# Substitutions in a minibinder against a bacterial YdhG-like protein

The target was a bacterial YdhG-like domain-containing protein, possibly a single domain of it. The binder was a helical miniprotein of 78 residues.

Target sequence: MADVFFNYIDGLEKDSHKTLCNQLIVLIDEHLTYTERKVWHGHPVWFIDGNPIVGFSKQKKGIRLMFWSGADFDEITLNVRGDKYKDASVFYESEDEIVHSDVQRWLEKAVDIQWDYKNLIKRKGKLERLN

Starting binder sequence: MELTIEEIKELLRKAVKKSKEAIEEVIELMYEQLDYYEEKGQEEAIEELKELIARAQIFYQGDDDESKKRMLEYLDNN

Computed backbone of the complex, before any changes:
Amino acid sequence: MADVFFNYIDGLEKDSHKTLCNQLIVLIDEHLTYTERKVWHGHPVWFIDGNPIVGFSKQKKGIRLMFWSGADFDEITLNVRGDKYKDASVFYESEDEIVHSDVQRWLEKAVDIQWDYKNLIKRKGKLERLN
Amino acid sequence: MELTIEEIKELLRKAVKKSKEAIEEVIELMYEQLDYYEEKGQEEAIEELKELIARAQIFYQGDDDESKKRMLEYLDNN
């Protein structure tokens, strides 16, 4: 398989995390019309026109699913975020914890609610709304 | 006051080990330094600083042990 995320998934220690991450890839690929996906700074990330939208990473607490603009989704379960930026996250330990309808809804919102991370450095750290 | 890339890396290394607030302060400092570099037309240093800013921002959003290790490894090797 020539999937760009294969080596990332293969490197995970827990089989439950491997299964979980493969399910996230299926859900994101199915419900997000992205322009590019790649391992970016060590983590799987999906982009729309160069703007990061959603990604996941293995962390100590489990697998973090993060939306770069998720703080504005009005979604209580996306509750981990920094004050400076608009990211929001949820942590999973196994695929059984994924609420598919929530993820689908988040992915739909992620298209219409985008902060302009692509140009963040050009604007000297001022994060502006794209849409 | 203008700082070298190596001075900025040392500040960032210390901030990574300290707190999220310290990282935020160094990011703001890096944007001020970017103005100095752009004013002088130091194109290679400008691109190096932009990369450092990008990585610091990603670490700031991650803020966990793996992200810290990745950031410190980058600083040690680059």

The site on the target included strand residues such as W40, Q59 and R64, the loop residues H41, K84 and Y85, and a patch where helical L120 and I121 lay near K124 and G125. The starting binder met it mainly with helices 2 and 3. All structures and binding outcomes here were computed, and none was measured.

Each design was made from the best one so far, called the working design, and compared with it.

## E28Q

Binder E28, in helix 2, only grazed target K84. After E28Q, the binder was predicted to hold the target more loosely than the working design did, and the substitution was dropped.

Q28 had no stable contact. Binder E24 formed a salt bridge with K84, while binder Q57 lost its hydrogen bond and packing with target Y85. Removing a negative charge near a lysine may have cost some attraction, even without close contact.

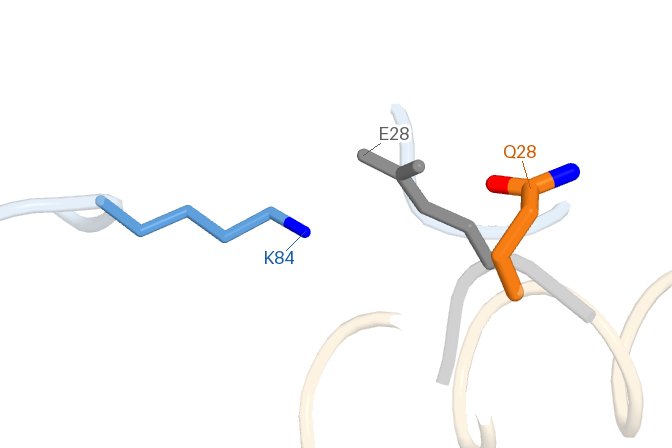
Binder E28Q near target K84, with the old side chain in gray, the new one in orange and the target's residues in blue. Only one of the repeated predictions is pictured each time, with dashes for its possible hydrogen bonds; only those that persist from model to model count as bonds in the text.

## Y31D

Binder Y31, in helix 2, lay against target I121, K124 and G125. Carrying Y31D, the binder was expected to attach much less firmly, so tyrosine stayed.

No reliable bound arrangement emerged. A short, charged aspartate probably could not replace a broad ring over an isoleucine, a lysine's hydrocarbon stem and a glycine's exposed backbone.

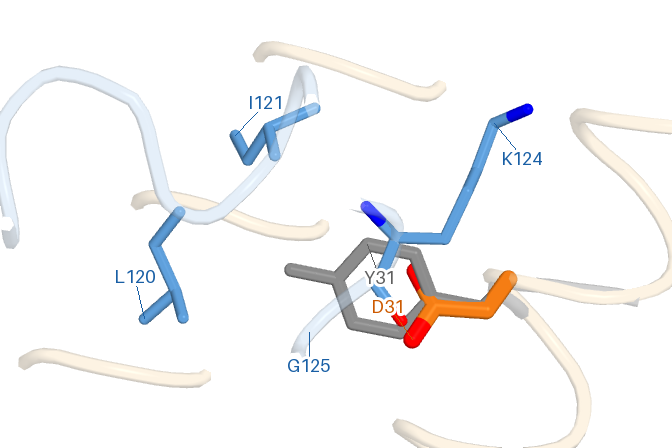
Binder Y31D laid onto the earlier design's pose, with target L120, I121, K124 and G125.

## E24T

Binder E24, in helix 2, rested against target K84. E24T was predicted to be about neutral for binding and was not kept.

T24 still touched K84, suggesting that this contact needed no negative charge. Binder Y60 gained a hydrogen bond to target D83. Binder Q57 lost its contacts with target Y85, as it had with E28Q, so that loss alone seemed a poor explanation for the earlier decline.

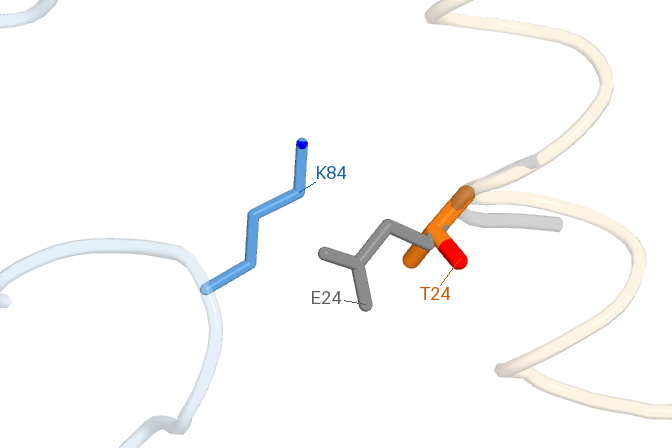
Binder E24T beside target K84.

## K20Y

Binder K20, in helix 2, had no persistent contact with the target. After K20Y, the model suggested looser binding, and lysine was retained.

Y20 hydrogen-bonded to target R81, which also gained backbone hydrogen bonds with binder Y60 and Q61. However, binder R55, Q57 and Y60 lost their packing on target H41, Y85 and K84, respectively. The new polar contacts may have come at the expense of a better fit elsewhere.

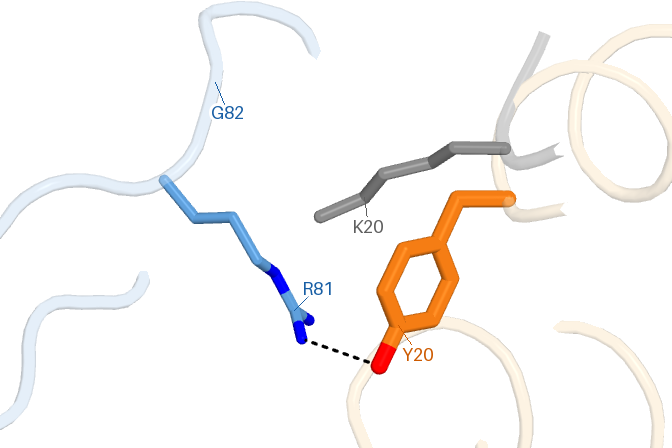
Binder K20Y with target R81 and G82.

## Y31F and A54S

Binder Y31 covered target I121, K124 and G125, while binder A54, in helix 3, just brushed I121. Predicted binding after Y31F and A54S was reduced, and neither was carried forward.

F31 kept the tyrosine's packing partners, S54 lightly touched target W40, H41 and I121, and binder K20 gained a salt bridge with target D83. These contacts did not explain the decline. Losing the tyrosine hydroxyl or placing a polar serine near hydrophobic residues could have been responsible, but the pair could not be separated.

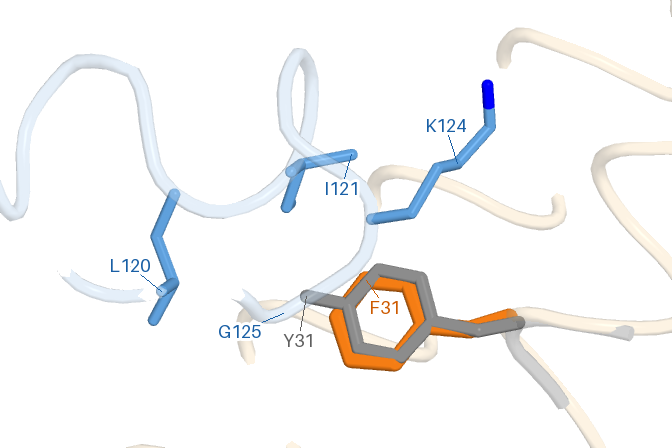
Binder Y31F with target L120, I121, K124 and G125.

## Y31L

Y31L put a branched aliphatic side chain in place of the binder ring that met target I121, K124 and G125. The binder was then predicted to hold on far more loosely than the working design, which stayed as it was.

The model could not place this variant with confidence. Hydrophobicity alone was apparently insufficient, perhaps because leucine lacked the ring's reach and flat face.

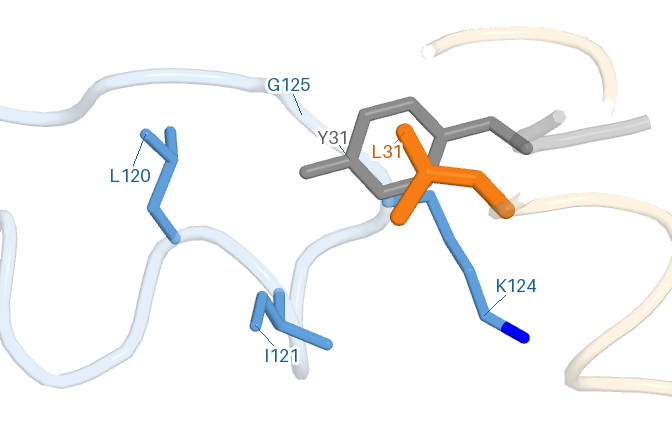
Binder Y31L with target L120, I121, K124 and G125.

## Y60I and E66H

Binder Y60, in helix 3, packed against target K84 and Y85, and binder E66, in helix 4, skimmed target K58. Carrying Y60I and E66H, the binder was expected to attach less firmly, and both were discarded.

I60 kept Y85 but no longer reached K84, while H66 made only glancing contact with target H43 and K58. Either the reduced packing or the loss of an acid near K58 might have accounted for the result.

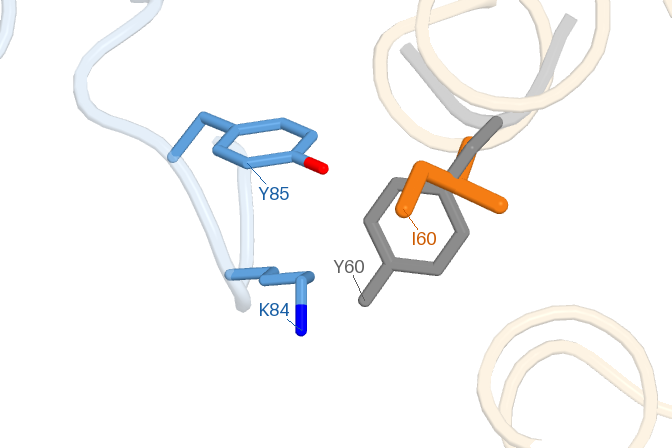
Binder Y60I with target K84 and Y85.

## Y31W

Y31W enlarged the binder's aromatic side chain over target I121, K124 and G125. Relative to the working design, it was predicted to be strongly detrimental to binding and was rejected.

Here too, the bound arrangement was uncertain. Tryptophan's fused rings may have been the wrong size or shape for the patch, so aromatic character alone did not seem enough either.

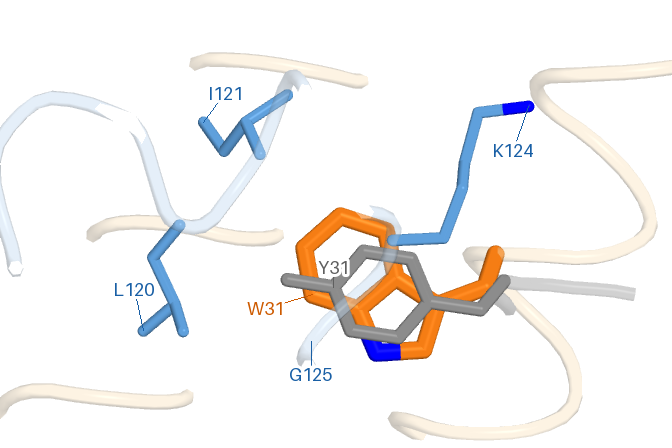
Binder Y31W with target L120, I121, K124 and G125.

## G62Q

Binder G62, in helix 3, made slight contact with target Q59 and R64. After G62Q, the binder was modelled as binding more tightly, and this became the working design.

Q62 packed against target H43 and hydrogen-bonded to it, and made backbone hydrogen bonds with Q59 and R64. Binder E28 gained a salt bridge with target K84 and binder Q61 a hydrogen bond to target W68, although binder R70 lost its packing on target G42. Glutamine probably helped by extending an amide, which can both donate and accept hydrogen bonds, toward polar strand residues. It may also have steadied the helix.

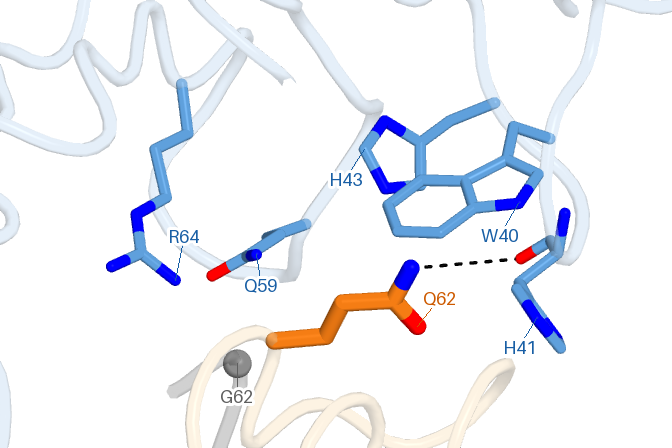
Binder G62Q with target W40, H41, H43, Q59 and R64.

## Q57P

In the working design, binder Q57 in helix 3 leaned on target L120. Predicted binding after Q57P was sharply reduced, and glutamine stayed.

No dependable model of the complex resulted. Proline lacks the backbone NH needed for helical hydrogen bonding, so it likely distorted a helix that supplied much of the interface.

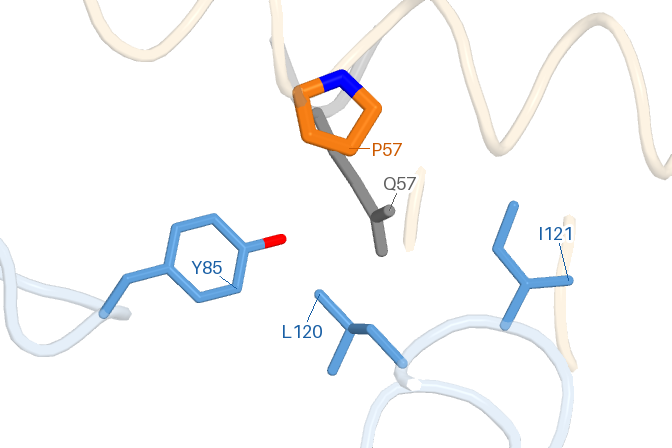
Binder Q57P laid onto the earlier design's pose, with target Y85, L120 and I121.

## K50L and D64K

Binder K50, in helix 3, lay against target I121, and binder D64, in the loop after that helix, touched target Q59. After K50L and D64K, the binder's predicted hold was far looser than the working design's, and neither was kept.

The variant could not be positioned reliably. Reversing the charge at position 64, near target K58, could have introduced repulsion, but the substitution at position 50 might equally have contributed.

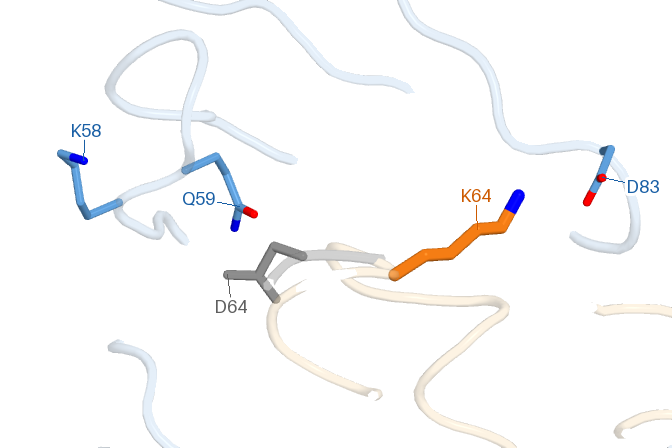
Binder D64K with target K58, Q59 and D83.

## R70Y

Binder R70, in helix 4, packed against target H41 and hydrogen-bonded to its backbone. Carrying R70Y, the binder was expected to attach less firmly, so arginine remained.

Y70 preserved the packing but lost the hydrogen bond, and a new one between binder Y60 and target D83 apparently did not compensate. Arginine's long, flexible side chain was probably better suited to reaching the loop's backbone.

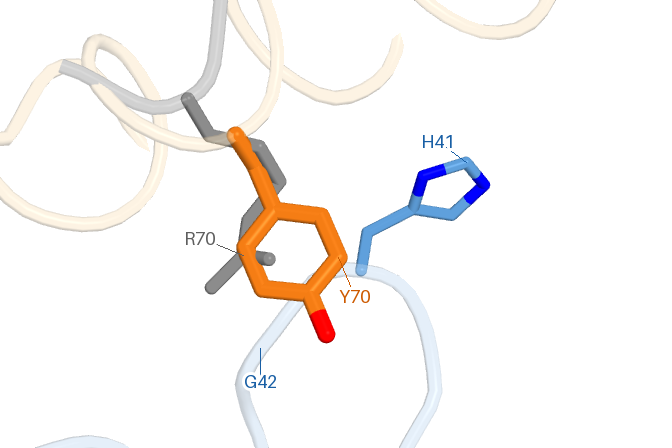
Binder R70Y with target H41 and G42.

## A54L

Binder A54, in helix 3, was in marginal contact with target I121. A54L was predicted to be beneficial for binding and joined G62Q in the working design.

L54 touched target W40, H41 and I121 only lightly, while binder Q62 gained hydrogen bonds to target S57 and Q59. Serine had brushed the same residues in a design that fared worse, though alongside Y31F. Leucine's nonpolar bulk may have seated helix 3 better, but its direct contacts explained little.

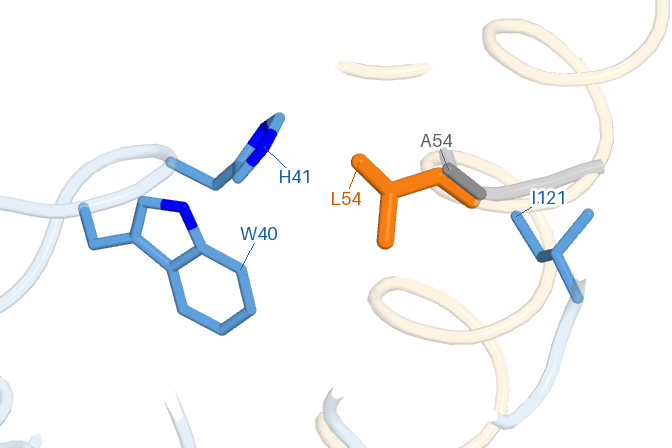
Binder A54L with target W40, H41 and I121.

## I53L and Q57I

In binder helix 3, I53 contacted target I121, and Q57 now contacted target Y85 and L120. After I53L and Q57I, the model pointed to tighter binding, and both entered the working design.

L53 stayed on I121, while I57 kept Y85 and L120 and also reached I121. Binder E24 lost its packing on target K84. A nonpolar residue that preserved the helix plausibly suited this hydrophobic cluster better than glutamine, although neither substitution was tested alone.

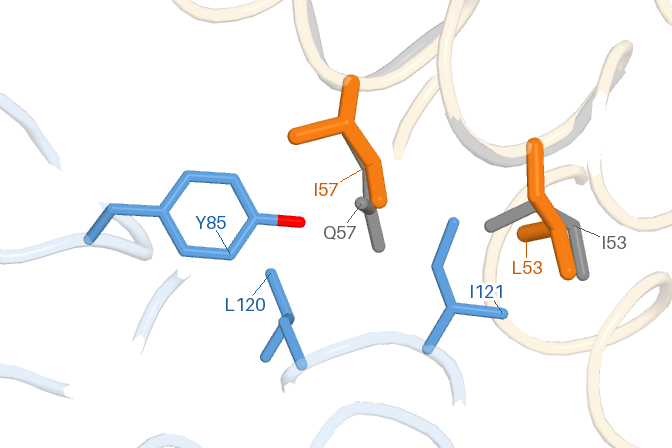
Binder Q57I and I53L with target Y85, L120 and I121.

## I27N

Binder I27, in helix 2, made no lasting contact with the target. Predicted binding after I27N was essentially unchanged, and the substitution was not adopted.

N27 also stayed clear of the target, which probably explained the tolerance. The salt bridge to target K84 shifted from binder E28 to E24, which also regained its packing there, and binder Y60 hydrogen-bonded to target D83.

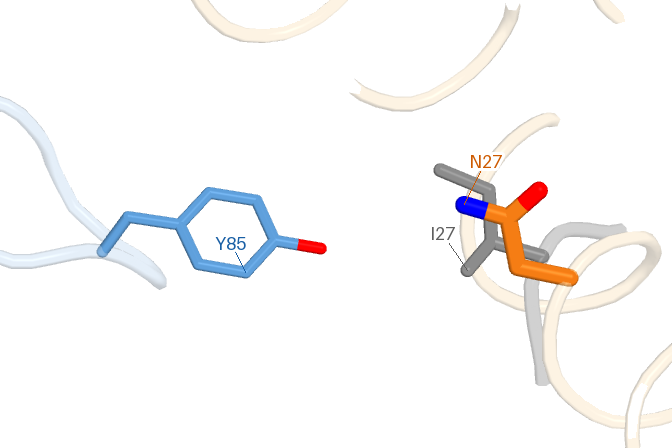
Binder I27N with target Y85.

## Y31T

Binder Y31 still spanned target I121, K124 and G125. After Y31T, the binder was predicted to hold on more loosely than the working design, and tyrosine was retained.

T31 reached only K124. Binder L54 shifted from target W40, against which it had come to pack, to I121, while binder I57 lost I121. Binder K20 lost a salt bridge with target D83, and binder E24 regained contact with target K84. Threonine was probably too small to cover the patch. Its penalty was milder than those of aspartate, leucine or tryptophan, but the intervening substitutions may have cushioned it.

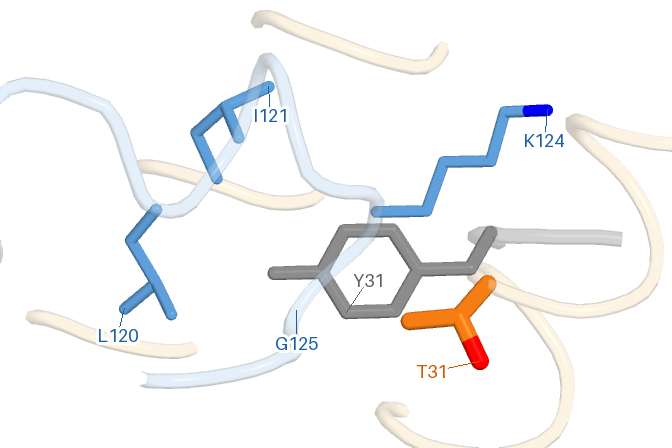
Binder Y31T with target L120, I121, K124 and G125.

## The best design

The best design combined I53L, A54L, Q57I and G62Q. It was predicted to bind far better than the starting binder, with a confidently modelled interface.

Final binder sequence: MELTIEEIKELLRKAVKKSKEAIEEVIELMYEQLDYYEEKGQEEAIEELKELLLRAIIFYQQDDDESKKRMLEYLDNN

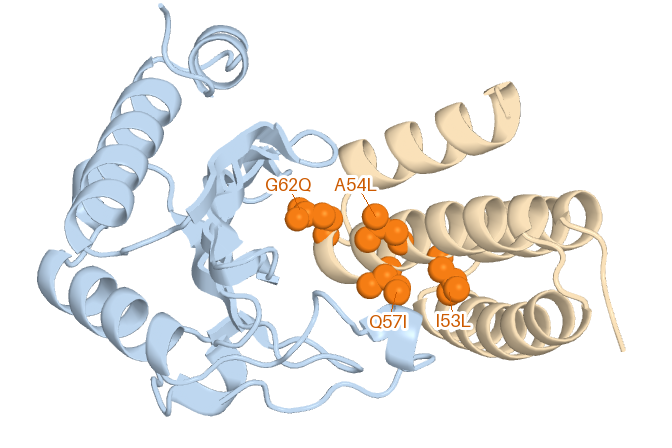
The whole final complex, with the target in pale blue, the binder in pale orange and the side chains that differ from the start as orange spheres.

## What this target wanted from a binder

The predictions favored a nonpolar face on binder helix 3, with L53, L54, I57 and I58 together covering target W40, H41, Y85, L120 and I121. Beside it, they favored tyrosine at binder position 31 over target I121, K124 and G125. Every design that replaced it fared worse, although phenylalanine was tried only with a second substitution.

Around this core, the models favored glutamine at binder position 62 against target H43, S57, Q59 and R64, and arginine at position 70 reaching the backbone of target H41. Binder Y60 and Q61 lay against target Y85. Complementary charges completed the modelled interface: binder K20 paired with target D83, E28 with K84, and the untested D35 and E38 with K124. Binder positions 24 and 27 each tolerated the polar replacement tried.

The predictions argued against proline within helix 3, tyrosine at binder positions 20 or 70, and glutamine in place of binder E28. They also disfavored Y60I with E66H and, more strongly, K50L with D64K, without showing which member of either pair was responsible.